Interviewer: The target is a four helix bundle protein from a Planctomycetota bacterium: MLGIKAALAALGAGRGLDPCARGLGGAGKEHHMVRFEELQIWQRARVPARDIHALARGMRGDVELASQMRRAAISIVSNIAEGAERTSQADFRRFLVIARGSCGELRAQLFLSVDFGHLSADHFDRLYDESVQLGRMILDTALGR

The starting design is a 63-residue minibinder: MTEEEITEILKELYDEAYDRLEQVKERASIKNGPGKYTPEELEKLKAFSALIDFLEDRLLERQ

This is the structural model for those sequences.
């Protein structure tokens, strides 16, 4: 059986995949042709960040979970922006991987918020859907889809 | 099976896992009303979320 890890390494990790093959400006290894404010994934990341901030303010009696959720939501926004400021596609992808991880962390915390009684089913549905869609967009961008 | 074929299968499974997650949400909405989930339905969401996380990790490892 062929190793999934080996195939993932061959796909991504600076092996001259997409950015070099695309020939961005001939020698094109540069990614940062647009300001991060213009990136749709960044603009979309602000929505769950706003909503989680509001949720966290209402989470009385569970300061640690509220703090972790705020940090995860802000981390998504911050890492997309920082990746976009980098000059290489490998660096951009590295920050997108971090941002995607924070999306997963936030999804887990939304389940805990329901389990602990902080979040109604209606609010869970919307926040969870926002985080799932954002995570999908981030992964697609990191994979060059 | 080539590395490229394995990667494409993983992408298909990832897309399918998201579609299944959305189906759970849609069926629950029809059955229970918008945003309302039974405990069984919440467990299904947790399971598909875990599957999605696993597939994302496998795809990023191939990056």
């Amino acid at each position: 059986m062929l190793g999934i890890k080996a195939a993932l390494a061959a796909l991504g990790a600076g092996r001259g995949l997409d950015p070099c093959a695309r020939g961005l400006g001939g020698a094109g290894k540069e990614h940062h042709m647009v300001r991060f404010e213009e990136l749709q994934i960044w603009q979309r990341a602000r929505v769950p960040a706003r909503d989680i901030h509001a949720l966290a303010r209402g989470m009385r009696g569970d300061v640690e979970l509220a703090s972790q959720m705020r940090r995860a939501a802000i981390s998504i926004v911050s890492n997309i922006a920082e990746g976009a400021e980098r000059t290489s596609q490998a660096d951009f992808r590295r920050f997108l991987v971090i941002a995607r991880g924070s999306c997963g962390e936030l999804r887990a915390q939304l389940f805990l918020s329901v389990d602990f009684g902080h979040l109604s089913a209606d609010h869970f549905d919307r926040l969870y859907d926002e985080s799932v869609q954002l995570g999908r967009m981030i992964l697609d961008t990191a994979l060059g889809r | 099976m080539t590395e490229e074929e394995i990667t494409e299968i993983l992408k298909e499974l990832y897309d399918e896992a998201y579609d299944r997650l959305e189906q759970v949400k849609e069926r629950a909405s029809i059955k229970n009303g918008p945003g309302k989930y039974t405990p069984e339905e919440l467990e299904k969401l947790k399971a598909f979320s875990a599957l999605i996380d696993f597939l994302e990790d496998r795809l990023l490892e191939r990056q």

What is the site like?

Designer: It is a mostly helical surface, where hydrophobic and aromatic target residues such as V97, F111, Y128, V132 and L139 lie among arginines and aspartates. All the structures and binding effects we discuss are model predictions, not experimental findings.

Interviewer: What would you anticipate from L21W in the binder?

Designer: A predicted decline. Neither version can be placed reliably on the target, so contacts cannot explain why the bulkier residue in helix 1 fares worse. The starting design remains the parent, the best so far and the basis for the next replacement.

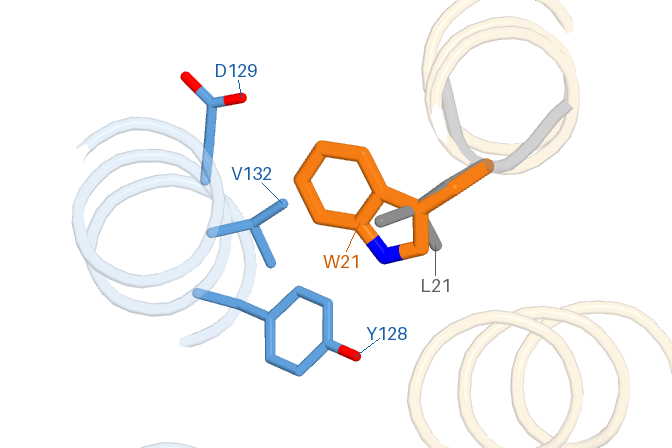
L21W near target Y128, D129 and V132, with the old side chain gray, the new one orange and target residues blue. The close-ups each come from a single predicted structure, whose polar contacts are dashed; some don't hold up in repeat predictions, and the text doesn't count them.

Interviewer: After E3D, Y18F and Q63L together, how well does it bind?

Designer: Better, the model predicts, and this becomes the parent. The binder now has a defined position. F18 in helix 1 rests against target V132 and R136, and the terminal L63 meets target R93, A142 and L143. D3 makes no lasting contact. Added hydrophobicity may help, but no single replacement can take the credit.

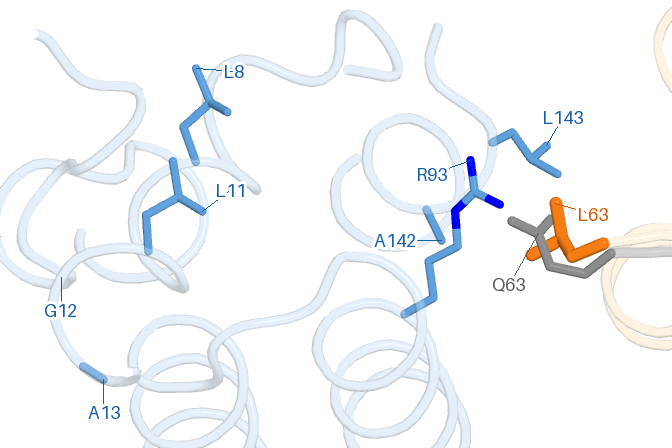
Q63L with nearby target residues, including R93, A142 and L143.

Interviewer: Is the S49D design predicted to bind more strongly?

Designer: Yes, far more strongly in the model. The serine in helix 2 hydrogen-bonds to target R107. Aspartate forms a salt bridge there, hydrogen-bonds to target Y128 and touches F111, so its carboxylate seems well matched to this spot. Elsewhere, binder K25 and D53 gain salt bridges to target D125 and R100, respectively, while binder L21 leaves target V132. S49D is kept.

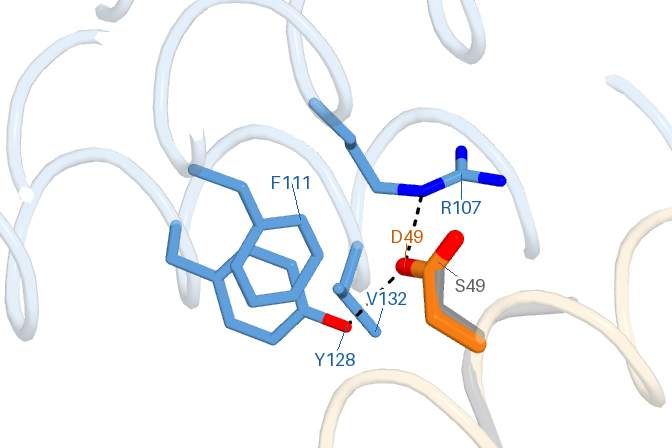
S49D among target R107, F111, Y128 and V132.

Interviewer: Is the effect of K46A on affinity positive, negative or null?

Designer: About null, by prediction, so the parent stays. Alanine in helix 2 keeps the lysine's contact with target F111 but loses its salt bridge to target D115. That bridge apparently adds little.

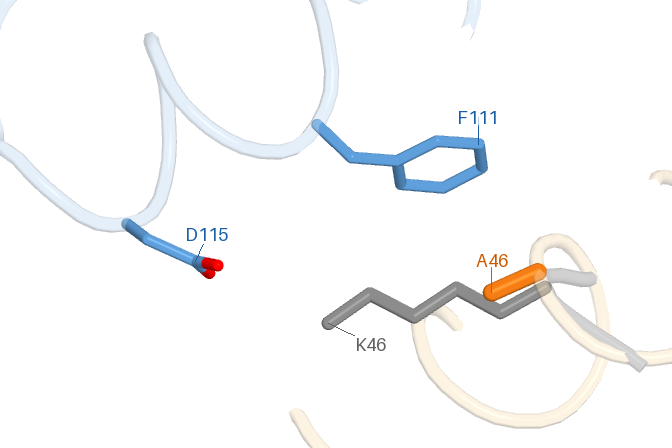
K46A beside target F111 and D115.

Interviewer: What would you expect from F18Y, K46L and E56Q together?

Designer: A large predicted decline, with no reliable placement left. In the parent, F18 lies against target V132 and R136, while K46 and E56 pair with target D115 and R100. The replacements add a hydroxyl and remove both charges, and this design cannot separate their effects.

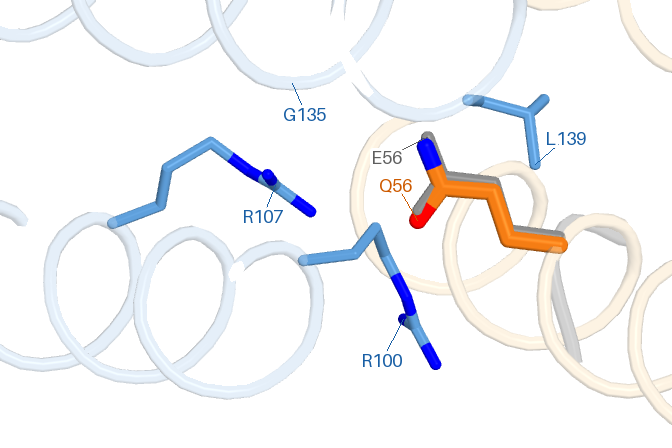
E56Q near target R100, R107 and L139.

Interviewer: How well does it bind after Y14Q, K25E and L60Q?

Designer: Much less well, the model suggests, and its position again becomes uncertain. Binder Y14 and L60 both cover target L139 in the parent, and K25 pairs with target D125 and D129. Glutamines offer less hydrophobic surface, and glutamate could repel those aspartates. Any of these might contribute.

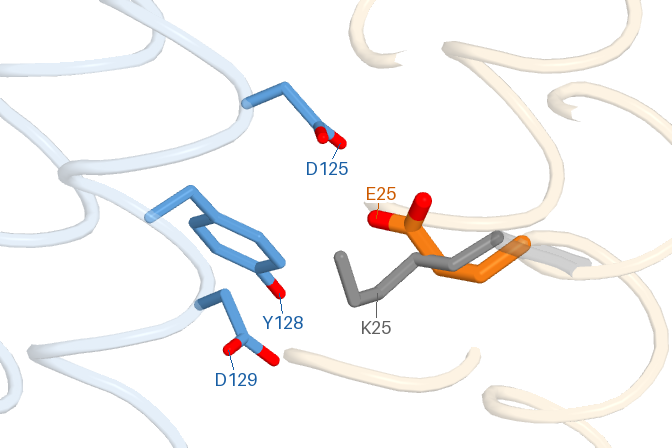
K25E near target D125, Y128 and D129.

Interviewer: Is a design with D15N, F18M and L60N predicted to bind more strongly?

Designer: No, it is predicted to be weaker. In helix 1, D15's salt bridges to target R136 and R145 give way to a hydrogen bond with R136, while M18 keeps the phenylalanine's partners. In helix 2, N60 holds target V97 but loses L139. Lost charge pairing and lost packing are both plausible causes.

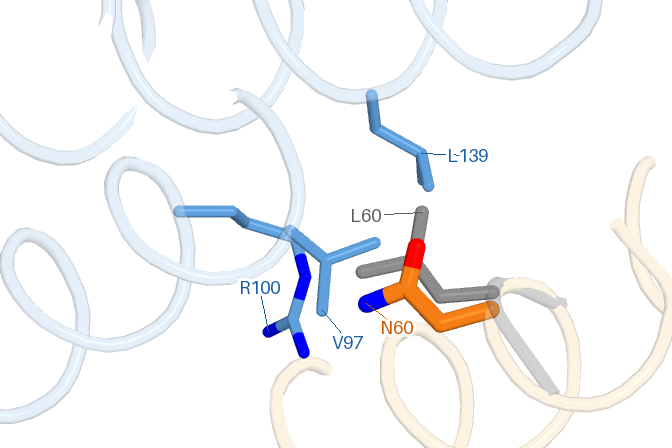
L60N beside target V97, R100 and L139.

Interviewer: Is the effect of L45V positive, negative or null?

Designer: Negative, in the prediction. This helix 2 leucine reaches target F111 and F124, whereas valine touches F111 and Y128. The shorter side chain may fill this aromatic patch less well, and valine also favors helices less.

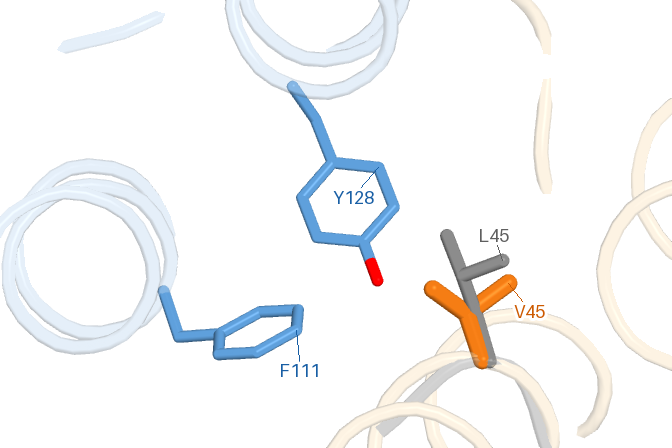
L45V beside target F111 and Y128.

Interviewer: What outcome would you anticipate for E56L?

Designer: A steep computed decline. The glutamate in helix 2 lies against target R100 and L139 and forms a salt bridge with the arginine. With leucine, the binder has no dependable position. Hydrophobic bulk alone seems a poor substitute for that charge pair.

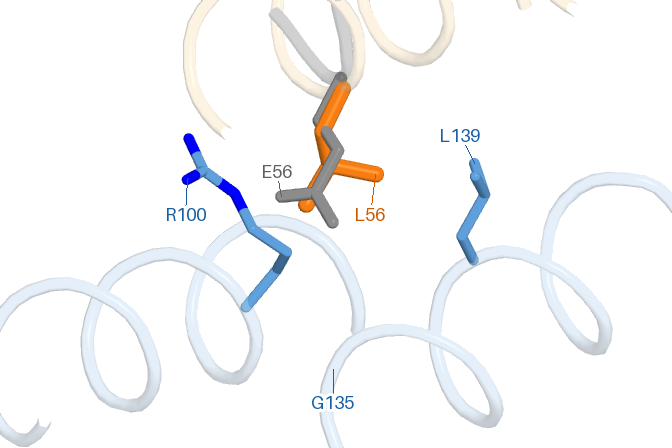
E56L near target R100, G135 and L139.

Interviewer: After D49R, how well does it bind?

Designer: Far less well, according to the model. Arginine keeps none of the aspartate's contacts with target R107, F111 and Y128, plausibly because it is longer and R107 repels it. The binder shifts, and new salt bridges from its E8 and K11 to target R145 and D140 do not compensate.

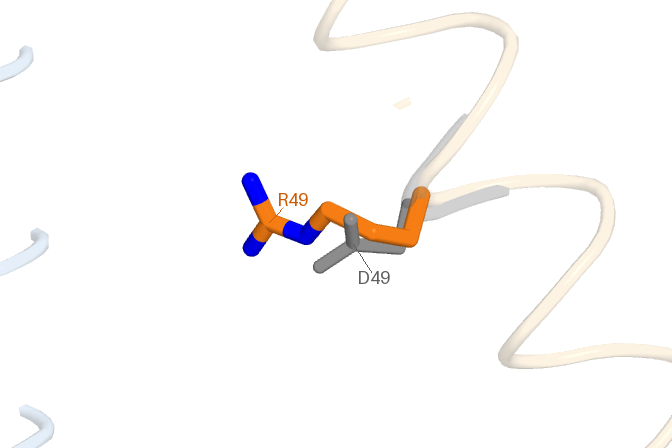
D49R, with no target residue close enough to draw.

Interviewer: Is the E12R design predicted to bind more strongly?

Designer: Yes, it is predicted to be stronger, and it becomes the parent. Neither residue at this helix 1 position steadily touches the target, so direct contacts don't explain the gain. Elsewhere, binder L42 picks up target F111, and binder K25 loses its bridge to target D125.

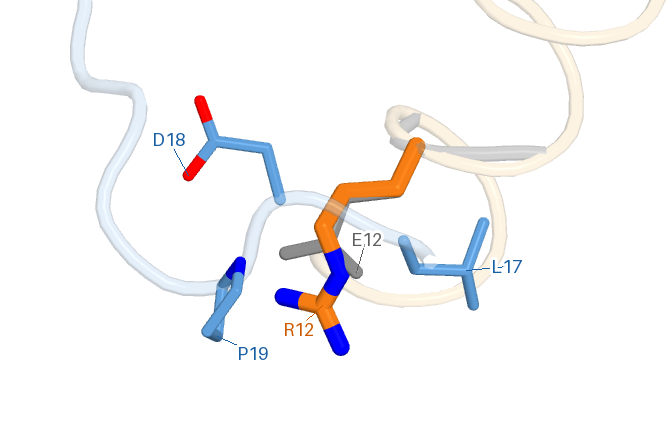
E12R with target L17, D18 and P19.

Interviewer: Is the effect of E56Q alone positive, negative or null?

Designer: Negative for predicted affinity. Glutamine still lies against target R100 and L139, but a hydrogen bond replaces the salt bridge to R100. Since the shape hardly changes, and leucine also fares poorly, the negative charge probably matters.

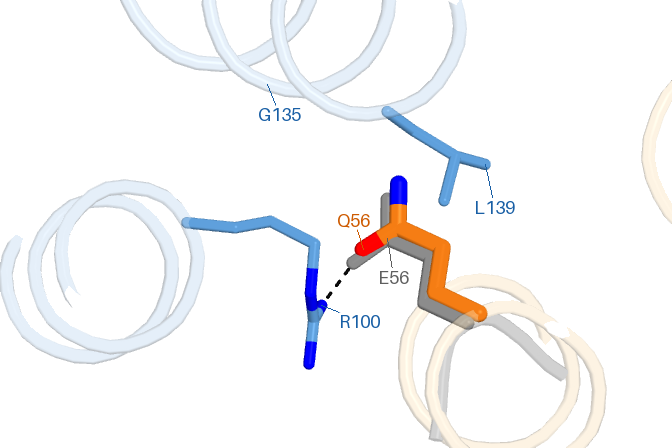
E56Q beside target R100, G135 and L139.

Interviewer: What would you expect from D57K?

Designer: A predicted improvement, and it is carried forward. The aspartate in helix 2 forms a salt bridge with target R100, which lysine only grazes. The contacts don't explain the gain, though binder D53 and E56 already pair with R100, so another acid may be dispensable.

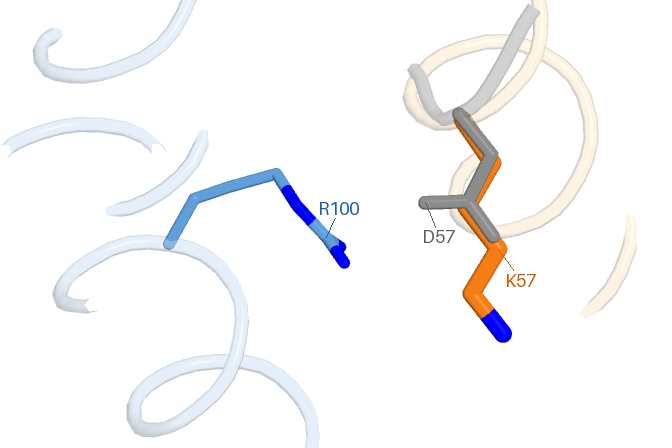
D57K near target R100.

Interviewer: How well does it bind after R12M?

Designer: Less well, by prediction. Methionine, like arginine, finds no stable partner on the target. Binder Y37 gains a hydrogen bond to target D125, and binder L42 moves from target F111 to F124, but neither change clearly accounts for the loss.

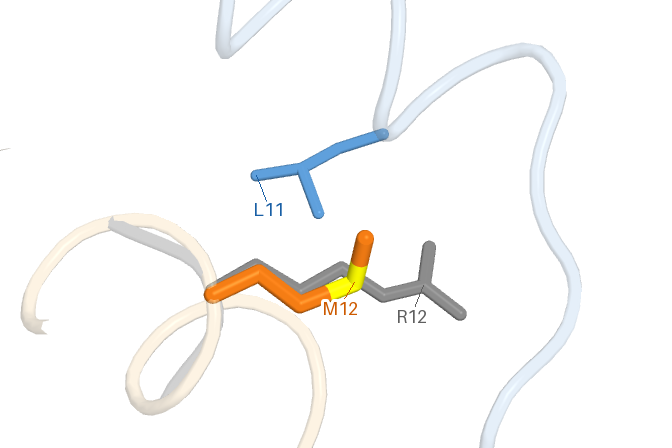
R12M with target L11.

Interviewer: Is L60N alone predicted to strengthen binding?

Designer: No, modelled binding is far weaker. Leucine spans target V97 and L139, while asparagine keeps only V97. With the replacement now isolated, the likely reading is that a small polar amide cannot cover this hydrophobic patch. New contacts elsewhere, including a restored bridge from binder K25 to target D125, do not rescue it.

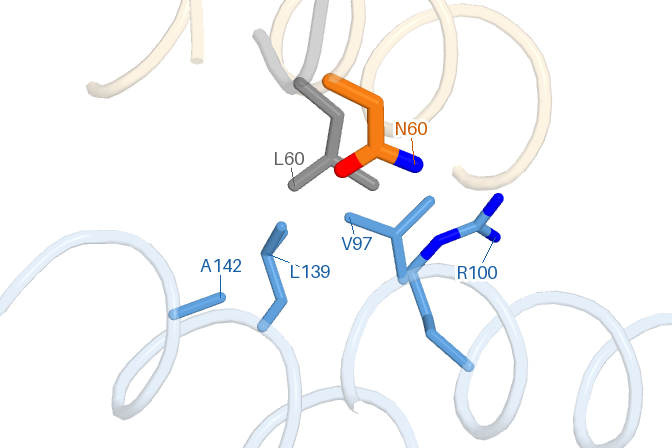
L60N among target V97, R100, L139 and A142.

Interviewer: Is the combined effect of E16Y, E43D and L59E positive, negative or null?

Designer: Negative, in the model. Binder positions 16 and 43 have no lasting target contact before or after. In helix 2, E59 keeps the leucine's contact with target L143 and gains a salt bridge to target R145, but binder D15 loses its own bridge to R145. The acids may compete, though the other replacements could also be responsible.

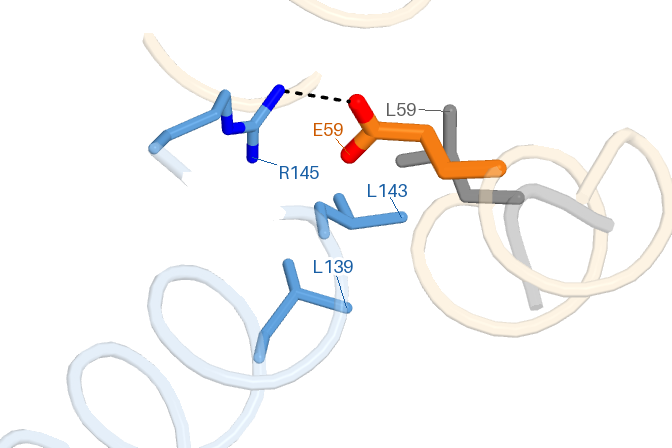
L59E near target L139, L143 and R145.

Interviewer: What would you anticipate from R12D?

Designer: A predicted decline. Aspartate makes no steady contact either, but the binder shifts, and its K11 and L42 lose target R145 and F111, respectively. Arginine outperforms glutamate, methionine and aspartate here, which suggests an indirect benefit from positive charge.

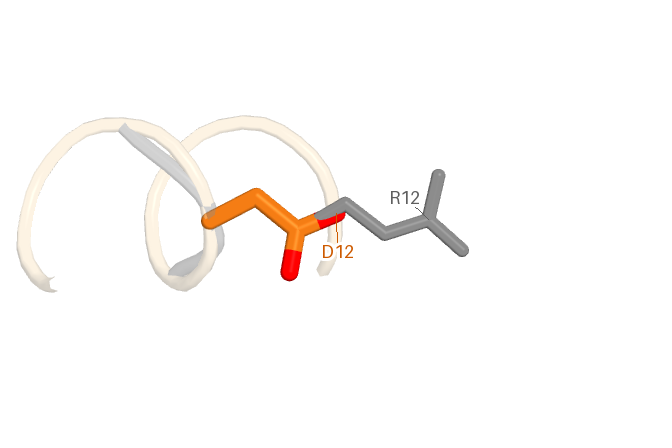
R12D, with no target residue near enough to show.

Interviewer: Which design is best overall?

Designer: The one carrying E3D, E12R, Y18F, S49D, D57K and Q63L. It has a confidently modelled interface and is predicted to bind far better than the start: MTDEEITEILKRLYDEAFDRLEQVKERASIKNGPGKYTPEELEKLKAFDALIDFLEKRLLERL

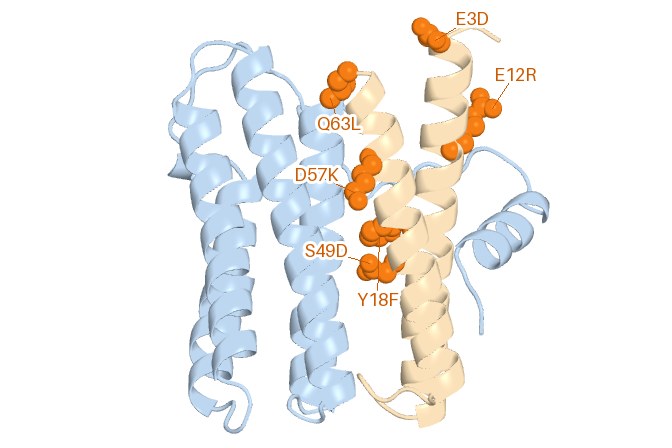
The whole final complex, with the target pale blue, the binder pale orange and side chains that differ from the start as orange spheres.

Interviewer: What does this target want from a binder?

Designer: The predictions favor acids placed against its arginines, above all aspartate at binder position 49, facing target R107 and Y128, and glutamate at 56, facing target R100. They also favor leucine at 60 over target V97 and L139, and at 45 against target F111 and F124. Binder Y14, F18 and L63 add packing, and D15, K25 and D53 add salt bridges, though their separate contributions are untested.

They disfavor reversing the charge at 49, neutralizing 56, shortening 45 or making 60 polar. Not every salt bridge needs keeping: the one at binder position 46 appears expendable, and lysine does better than aspartate at 57. At 12, the predictions prefer arginine even without a steady contact.